Designing a minibinder against 4-oxalocrotonate tautomerase

Target, 4-oxalocrotonate tautomerase from Burkholderiales: MPLTRISAPRHLPHAKVKALADAAQEALVSTCNVPPNDLFQLLARFDAEEMILDPTFGGVRRSLDACIVEITFLQGRTDEQKRQLYKQLTARAVEAGFRPDDVMIALVENSRMDWSLGHGVAYADHVQSSKQAES

Starting binder: SRAAREFLAFLRRALAVARRGELSEKDFFLEFDEYLEEAQQTDEEAREADRLFKEIMAALERARRRRAR

Folding the sequences together gives this model.
Amino acid sequence: MPLTRISAPRHLPHAKVKALADAAQEALVSTCNVPPNDLFQLLARFDAEEMILDPTFGGVRRSLDACIVEITFLQGRTDEQKRQLYKQLTARAVEAGFRPDDVMIALVENSRMDWSLGHGVAYADHVQSSKQAES
Amino acid sequence: SRAAREFLAFLRRALAVARRGELSEKDFFLEFDEYLEEAQQTDEEAREADRLFKEIMAALERARRRRAR
């Protein structure tokens, strides 16, 4: 149930931004116990004056093609799973033509209580079908 | 940890049910997310959990294909 937000410069082709989104999803599926069909993505485009990224912070050399990939997902993944997520996402983005320095990733972890999937019901309050039959 | 062992035990049971074509996808993911939230896994436990999870996903996909035919 991860939610992936990609912030990309407007000048990048849509197909390249879509390939970055695919790279994120494929990395989530391969490293973080995400089902193949569990897909929630937002792709946002910014004019140059509205996307202000430090060009060198952290010893990275960002070009004007730099993107941000923010992923919100449930807690419980290990540090090693997160390391593999960053590695695999970046490697797949490079295969799609991104420089590795142009892929910035941020994770936001939360709990089942921090999600409502609809109807104003907290995800933590969802009930299994077997338990519903017993109630 | 105890929570991580319980998570692995859950995954092993779910795999057996999935292989029989009897696993409810909805119920599985509700329980999975609950266990994962509390698991505090070692790297070794996480690798085994990942192996089991991928086998469950494959079993669920096989069951979907059978129903679609």

All structures and binding effects here are model predictions, and experiments might show something different.

Variant 1. What happens when p.Asp27Leu and p.Glu37Trp are made together in the binder's second helix? Result: Predicted affinity decreases sharply, and the starting design remains the running best. Binder Asp27 hydrogen-bonds to target Ser129, while binder Glu37 lies against target Gln75 and Ser111 and forms a salt bridge with Arg112. With both acids replaced by hydrophobic residues, the binder has no reliable modelled position. This pair alone cannot show which loss matters.

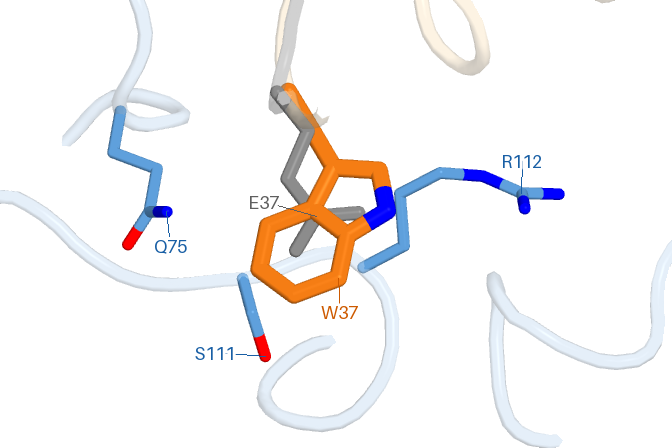
The p.Glu37Trp site with target Gln75, Ser111 and Arg112, showing the old side chain in gray, the new one in orange and target residues in blue. The close-ups each come from a single predicted structure, whose polar contacts are dashed; the text goes by what most predictions agree on, which may be fewer bonds.

Variant 2. How does p.Leu30Ile, which moves a side-chain branch closer to the backbone of helix 2, affect the design? Result: Predicted affinity is essentially unchanged, and the substitution is not kept. Leucine rests on target Tyr123, His126 and Gln128, whereas isoleucine reaches only the latter two. Similar hydrophobic bulk appears to be enough here, even without the tyrosine contact.

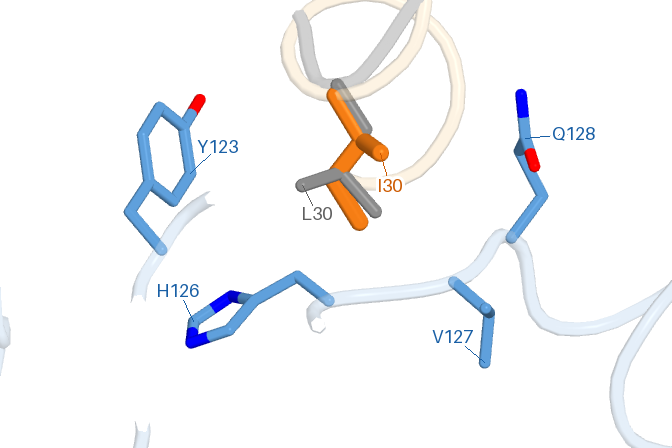
The p.Leu30Ile site with target Tyr123, His126, Val127 and Gln128.

Variant 3. What does p.Asp50Ser do in the binder's third helix? Result: The modelled interface improves, and this variant becomes the running best. Serine hydrogen-bonds to target Asn33 just as aspartate does, while binder Phe32 loosens from target Asn33 and binder Met57 leaves target Pro36. These contacts do not explain the gain. Possibly a neutral hydroxyl costs less to shield from water than a carboxylate.

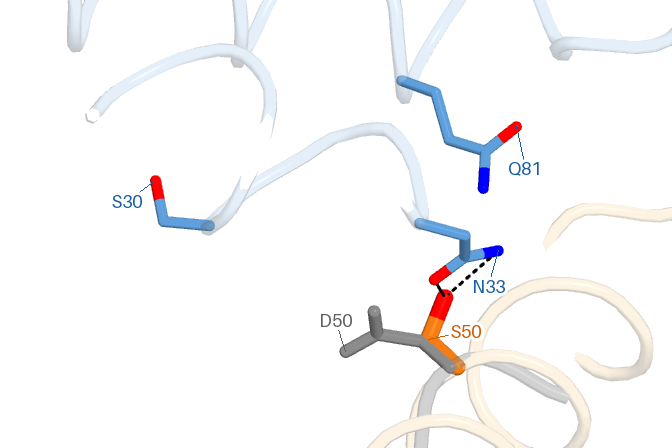
The p.Asp50Ser site with target Ser30, Asn33 and Gln81.

Variant 4. With Ser50 in place, what is the effect of p.Glu37Leu in helix 2? Result: The variant is predicted to bind much worse and is discarded. Glutamate touches target Gln75 and Ser111 and pairs with Arg112, but with leucine no dependable complex emerges. Since this is the only substitution, the glutamate appears to anchor the binder, probably in part through its charge.

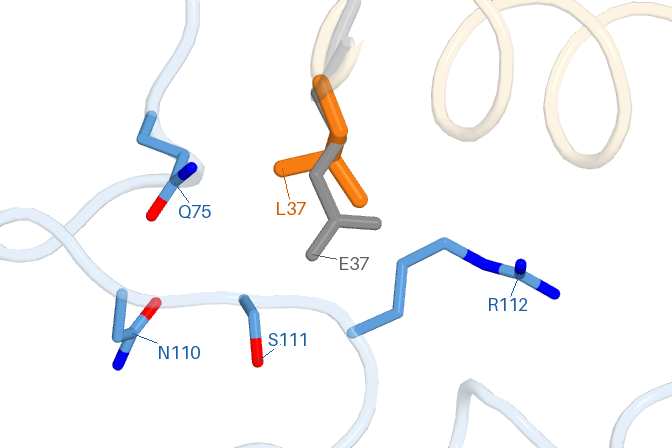
The p.Glu37Leu site with target Gln75, Asn110, Ser111 and Arg112.

Variant 5. How does the binder fare with p.Glu34Asp in helix 2 and p.Asp43Asn in helix 3? Result: Predicted affinity decreases, so neither is retained. Binder Asp34 keeps glutamate's contact with target Arg112 and adds a salt bridge. Binder Asn43 settles against target Glu80, which the aspartate only grazes. These apparent gains leave the decline unexplained, although aspartate's weaker helix preference compared with glutamate could contribute.

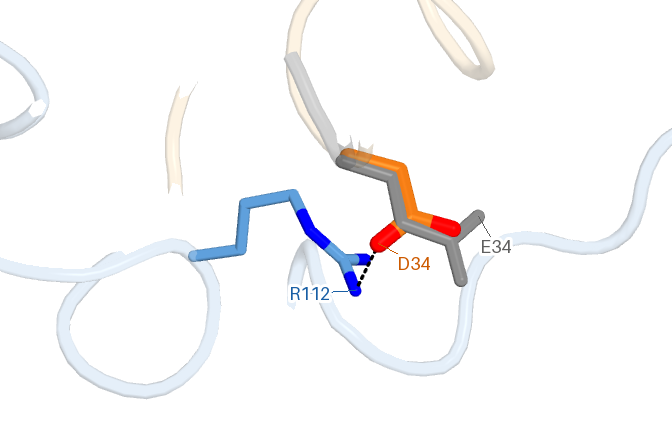
The p.Glu34Asp site with target Arg112.

Variant 6. What follows from combining p.Asp27His in helix 2 with p.Phe53Leu in helix 3? Result: The modelled interface deteriorates greatly, and the running best stands. Binder His27 makes no lasting contact where aspartate holds target Gln128 and Ser129. Nearby, binder Leu30 loses target His126 and Gln128, and binder Glu31 also loses Gln128. Binder Leu53 retains target Asn33 but misses Val34 and Pro35, which phenylalanine covers. Two separate patches weaken, so neither substitution can take the blame alone.

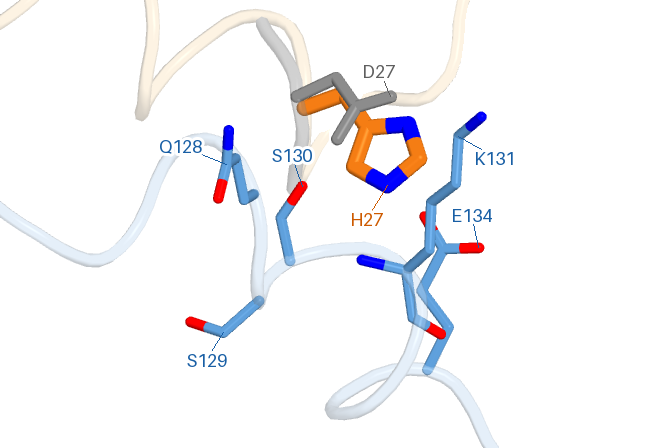
The p.Asp27His site with target Gln128, Ser129 and Ser130.

Variant 7. What does the single substitution p.Phe53Met do in helix 3? Result: This variant is predicted to bind worse and is set aside. Phenylalanine spans target Asn33, Val34 and Pro35, while methionine reaches only Asn33. A broad, rigid ring probably covers this loop better than a flexible chain, and aromatic faces often stack well against proline.

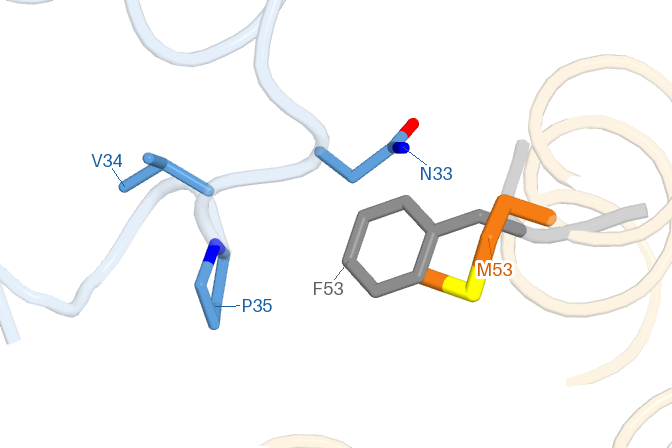
The p.Phe53Met site with target Asn33, Val34 and Pro35.

Variant 8. What comes of making p.Phe32Tyr and p.Glu37Ser, both in helix 2? Result: There is a large decrease in predicted affinity, and both are dropped. Binder Tyr32 only brushes target Asn33, as phenylalanine does. Binder Ser37 preserves the backbone hydrogen bond to target Gln75 but loses the side-chain packing and the Arg112 salt bridge. Binder Leu30 gains target Val127, evidently without compensating. The short, uncharged serine is the likelier cause, though it is not isolated.

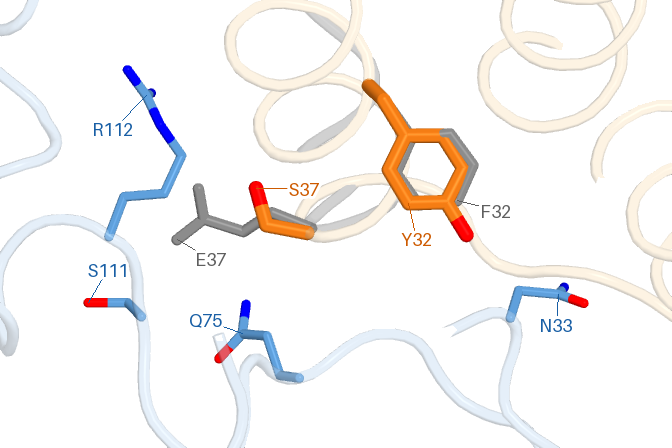
The p.Glu37Ser and p.Phe32Tyr sites with target Asn33, Gln75, Ser111 and Arg112.

Variant 9. How do p.Phe29Thr in helix 2 and p.Phe53Gln in helix 3 affect the complex? Result: The modelled interface deteriorates, leaving the running best unchanged. Both binder phenylalanines lie against target Pro35, and neither replacement does. Binder Thr29 merely skims target Tyr123, and binder Gln53 keeps only target Asn33. Binder Phe32, Lys54 and Met57 gain packing on target Asn33, Ser30 and Pro36, respectively, but this apparently cannot offset losing nonpolar cover over Pro35.

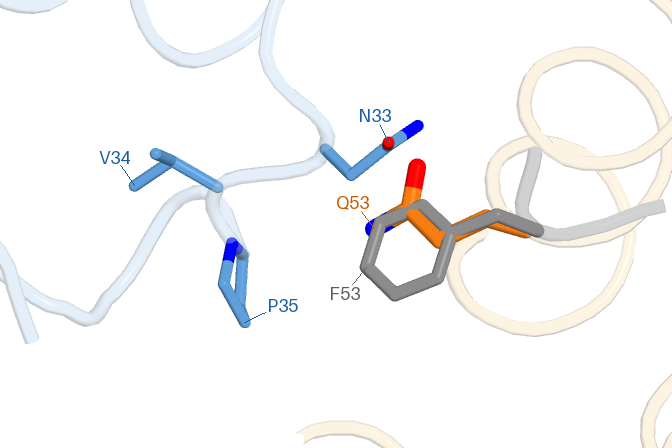
The p.Phe53Gln site with target Asn33, Val34 and Pro35.

Variant 10. What happens when p.Asp27Leu is made by itself in helix 2? Result: The variant is predicted to bind about as well as the running best and is not adopted. The hydrogen bonds to target Ser129 disappear, leucine finds no stable partner, and binder Leu30 and Glu31 release target Gln128. These contacts therefore seem dispensable. That points toward Trp37 in variant 1 and Leu53 in variant 6, although neither comparison is exact.

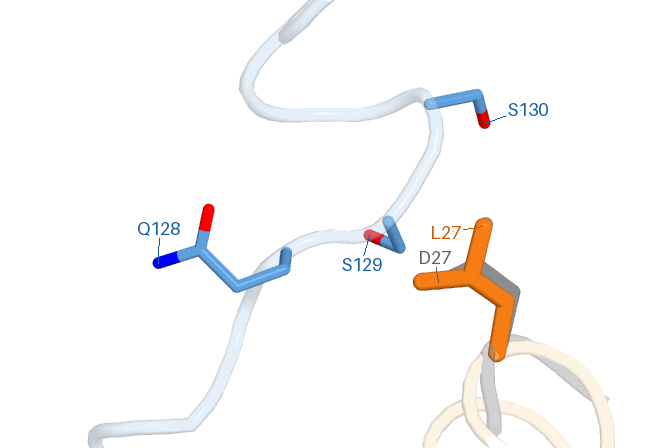
The p.Asp27Leu site with target Gln128, Ser129 and Ser130.

Variant 11. What is the effect of placing an aromatic ring in helix 2 through p.Leu36Tyr? Result: Predicted affinity decreases steeply, and leucine stays. Tyrosine keeps leucine's packing against target Gly76 and Arg77 and adds hydrogen bonds to target Asn33 and Gln81. The contacts alone do not account for the loss. The larger ring may crowd the site, or its hydroxyl may cost more to bury than the new bonds repay.

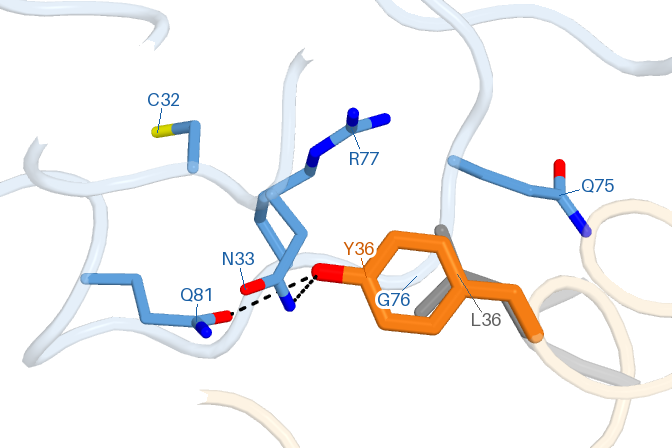
The p.Leu36Tyr site with target Asn33, Gly76, Arg77 and Gln81.

Variant 12. How does the design respond to p.Glu37Ile in helix 2? Result: It is predicted to bind worse, so glutamate is retained. Isoleucine fits against target Gln75, Ser111 and Arg112, but the salt bridge and the backbone hydrogen bond to Gln75 are gone. Nonpolar contact seems only a partial replacement for those interactions. Why isoleucine fares less badly than leucine is unclear.

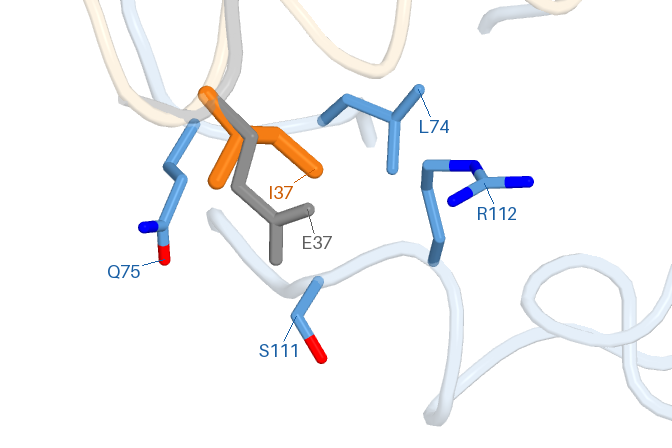
The p.Glu37Ile site with target Leu74, Gln75, Ser111 and Arg112.

Variant 13. What do p.Glu37Thr in helix 2 and p.Ser50Tyr in helix 3 do together? Result: The modelled interface deteriorates markedly, and neither is carried forward. Binder Thr37 touches target Leu74 and Gln75 and keeps the backbone hydrogen bond, but loses Ser111 and Arg112. Binder Tyr50 trades serine's hydrogen bond with target Asn33 for packing against target Ser30 and a bond to its backbone. Either change could hurt, since each abandons an existing polar partner.

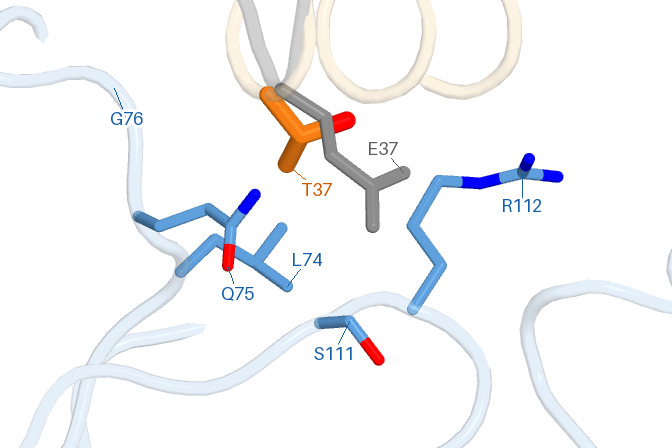
The p.Glu37Thr site with target Leu74, Gln75, Ser111 and Arg112.

Variant 14. What is the outcome of p.Asp33Lys in helix 2 combined with p.Phe53Thr in helix 3? Result: This pair is predicted to bind far worse and is discarded. In the running best, binder Asp33 sits against target Leu74, Arg112 and Tyr123, hydrogen-bonding to the tyrosine. The variant yields no trustworthy binding arrangement. Lysine may be repelled by the arginine, and threonine is probably too small to cover target Val34 and Pro35, but their effects cannot be separated.

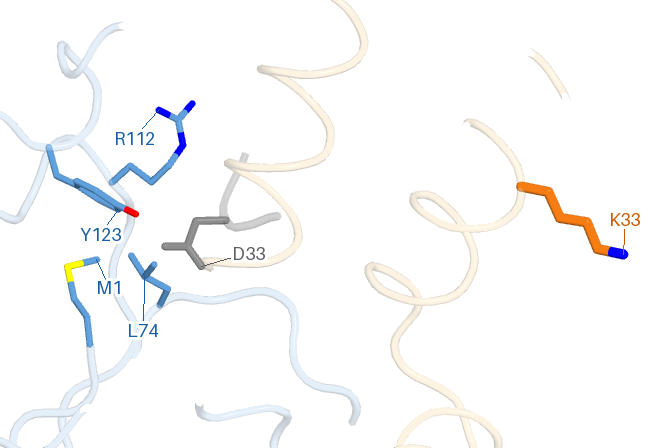
The p.Asp33Lys site, superimposed on the earlier design's pose, with target Met1, Leu74, Arg112 and Tyr123.

Variant 15. What happens when p.Leu36Tyr in helix 2 is accompanied by p.Ala46Ser in helix 3? Result: Predicted affinity decreases substantially, and the running best holds. Binder Tyr36 again rests on target Gly76 and Arg77 and hydrogen-bonds to Asn33 and Gln81. Binder Ser46, like alanine, makes only glancing contact with target Thr78 and Gln81. Tyrosine alone produces a large loss in variant 11, so it probably accounts for this one.

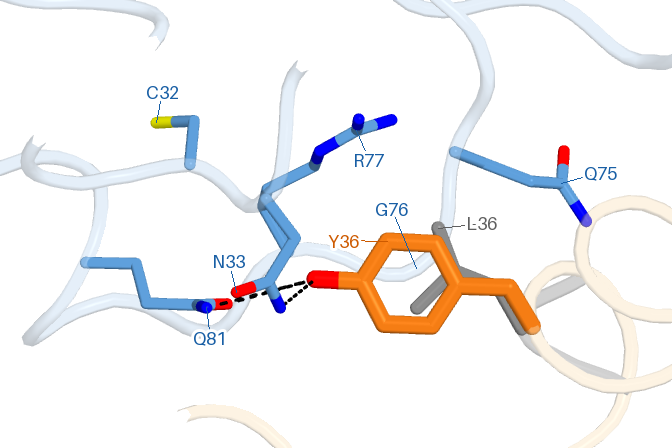
The p.Leu36Tyr site with target Asn33, Gly76, Arg77 and Gln81.

Variant 16. How does p.Lys26Val in helix 2 combine with p.Phe53Met in helix 3? Result: The binder is predicted to bind worse, and neither substitution is kept. Binder Val26 gives up lysine's faint contact with target Val127 and Ser129. Binder Met53 again touches target Asn33 without reaching Val34 or Pro35. The resemblance to variant 7 suggests that losing the ring is the main cost.

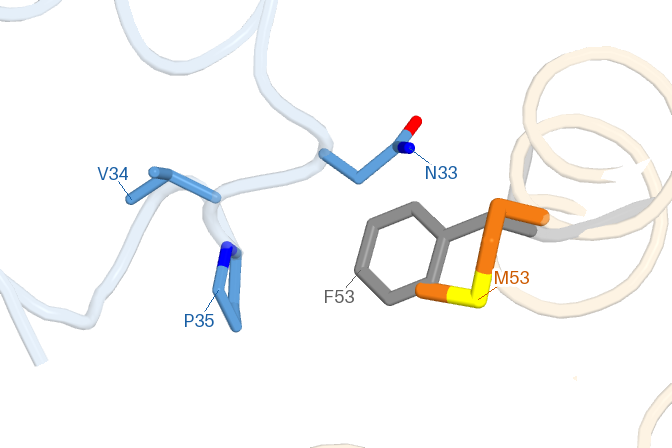
The p.Phe53Met site with target Asn33, Val34 and Pro35.

Variant 17. What follows from p.Phe29Ile in helix 2 together with p.Asp43Glu in helix 3? Result: Predicted affinity increases, and both substitutions join Ser50 in the running best. Binder Ile29 preserves the contact with target Pro35. Where aspartate only grazes target Thr78 and Glu80, binder Glu43 packs against both and hydrogen-bonds to Thr78 and the Glu80 backbone. Binder Leu30 and Phe32 also gain target Val127 and Asn33, respectively, and binder Ser50 bonds to target Gln81. Glutamate's extra reach plausibly helps, as acids suit the exposed backbone amides at a helix's start, but neither substitution is tested alone.

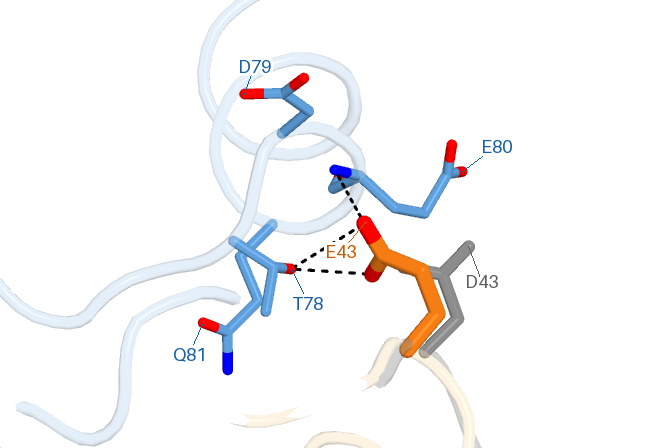
The p.Asp43Glu site with target Thr78, Asp79, Glu80 and Gln81.

Variant 18. On this updated binder, what does p.Glu37Asn do in helix 2? Result: The modelled interface deteriorates, so the substitution is not retained. Asparagine still touches target Ser111 and Arg112, and it gains hydrogen bonds through its own backbone to Gln75 and to the backbone of Arg112. However, the salt bridge and the packing on Gln75 are lost. Neutral hydrogen bonds apparently cannot replace glutamate's charge and length.

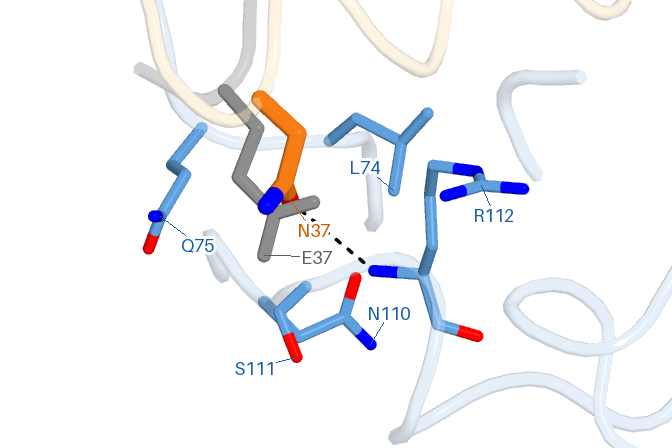
The p.Glu37Asn site with target Gln75, Ser111 and Arg112.

The best design overall is variant 17, which carries p.Phe29Ile, p.Asp43Glu and p.Asp50Ser. It is predicted to bind better than the starting design, with a confidently modelled interface.

Final binder: SRAAREFLAFLRRALAVARRGELSEKDFILEFDEYLEEAQQTEEEAREASRLFKEIMAALERARRRRAR

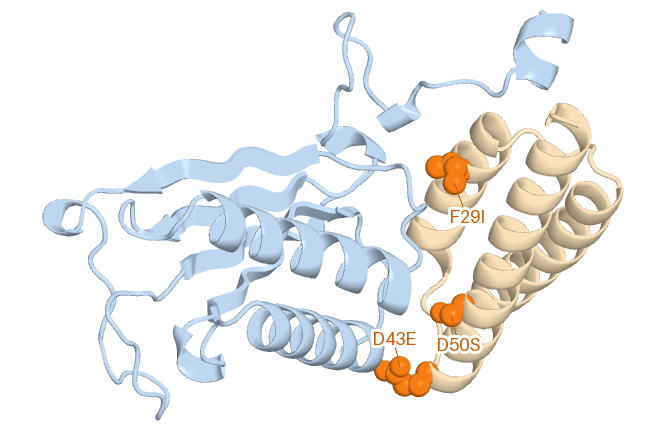
The whole final complex, with the target in pale blue, the binder in pale orange and side chains that differ from the start as orange spheres.

The predictions favor a binder anchored by Glu37, whose long acidic side chain meets target Gln75 and Ser111 and pairs with Arg112. They also favor aromatic Phe53 across target Asn33, Val34 and Pro35, and compact, nonpolar Leu36 against target Gly76 and Arg77. A small, neutral hydrogen-bonding residue suits binder position 50, beside target Asn33. Hydrophobic Ile29 on target Pro35 and Glu43 reaching target Thr78 and Glu80 are favored as a pair. Binder Asp33 is worth keeping near target Tyr123, though its role is not isolated.

There is more freedom near target His126 to Ser129, where the binder tolerates isoleucine at position 30 or leucine at 27. The predictions argue against uncharged replacements for binder Glu37, nonaromatic replacements for Phe53, tyrosine at position 36 and, less certainly, a positive charge at position 33. Extra hydrogen bonds or salt bridges do not by themselves ensure higher predicted affinity.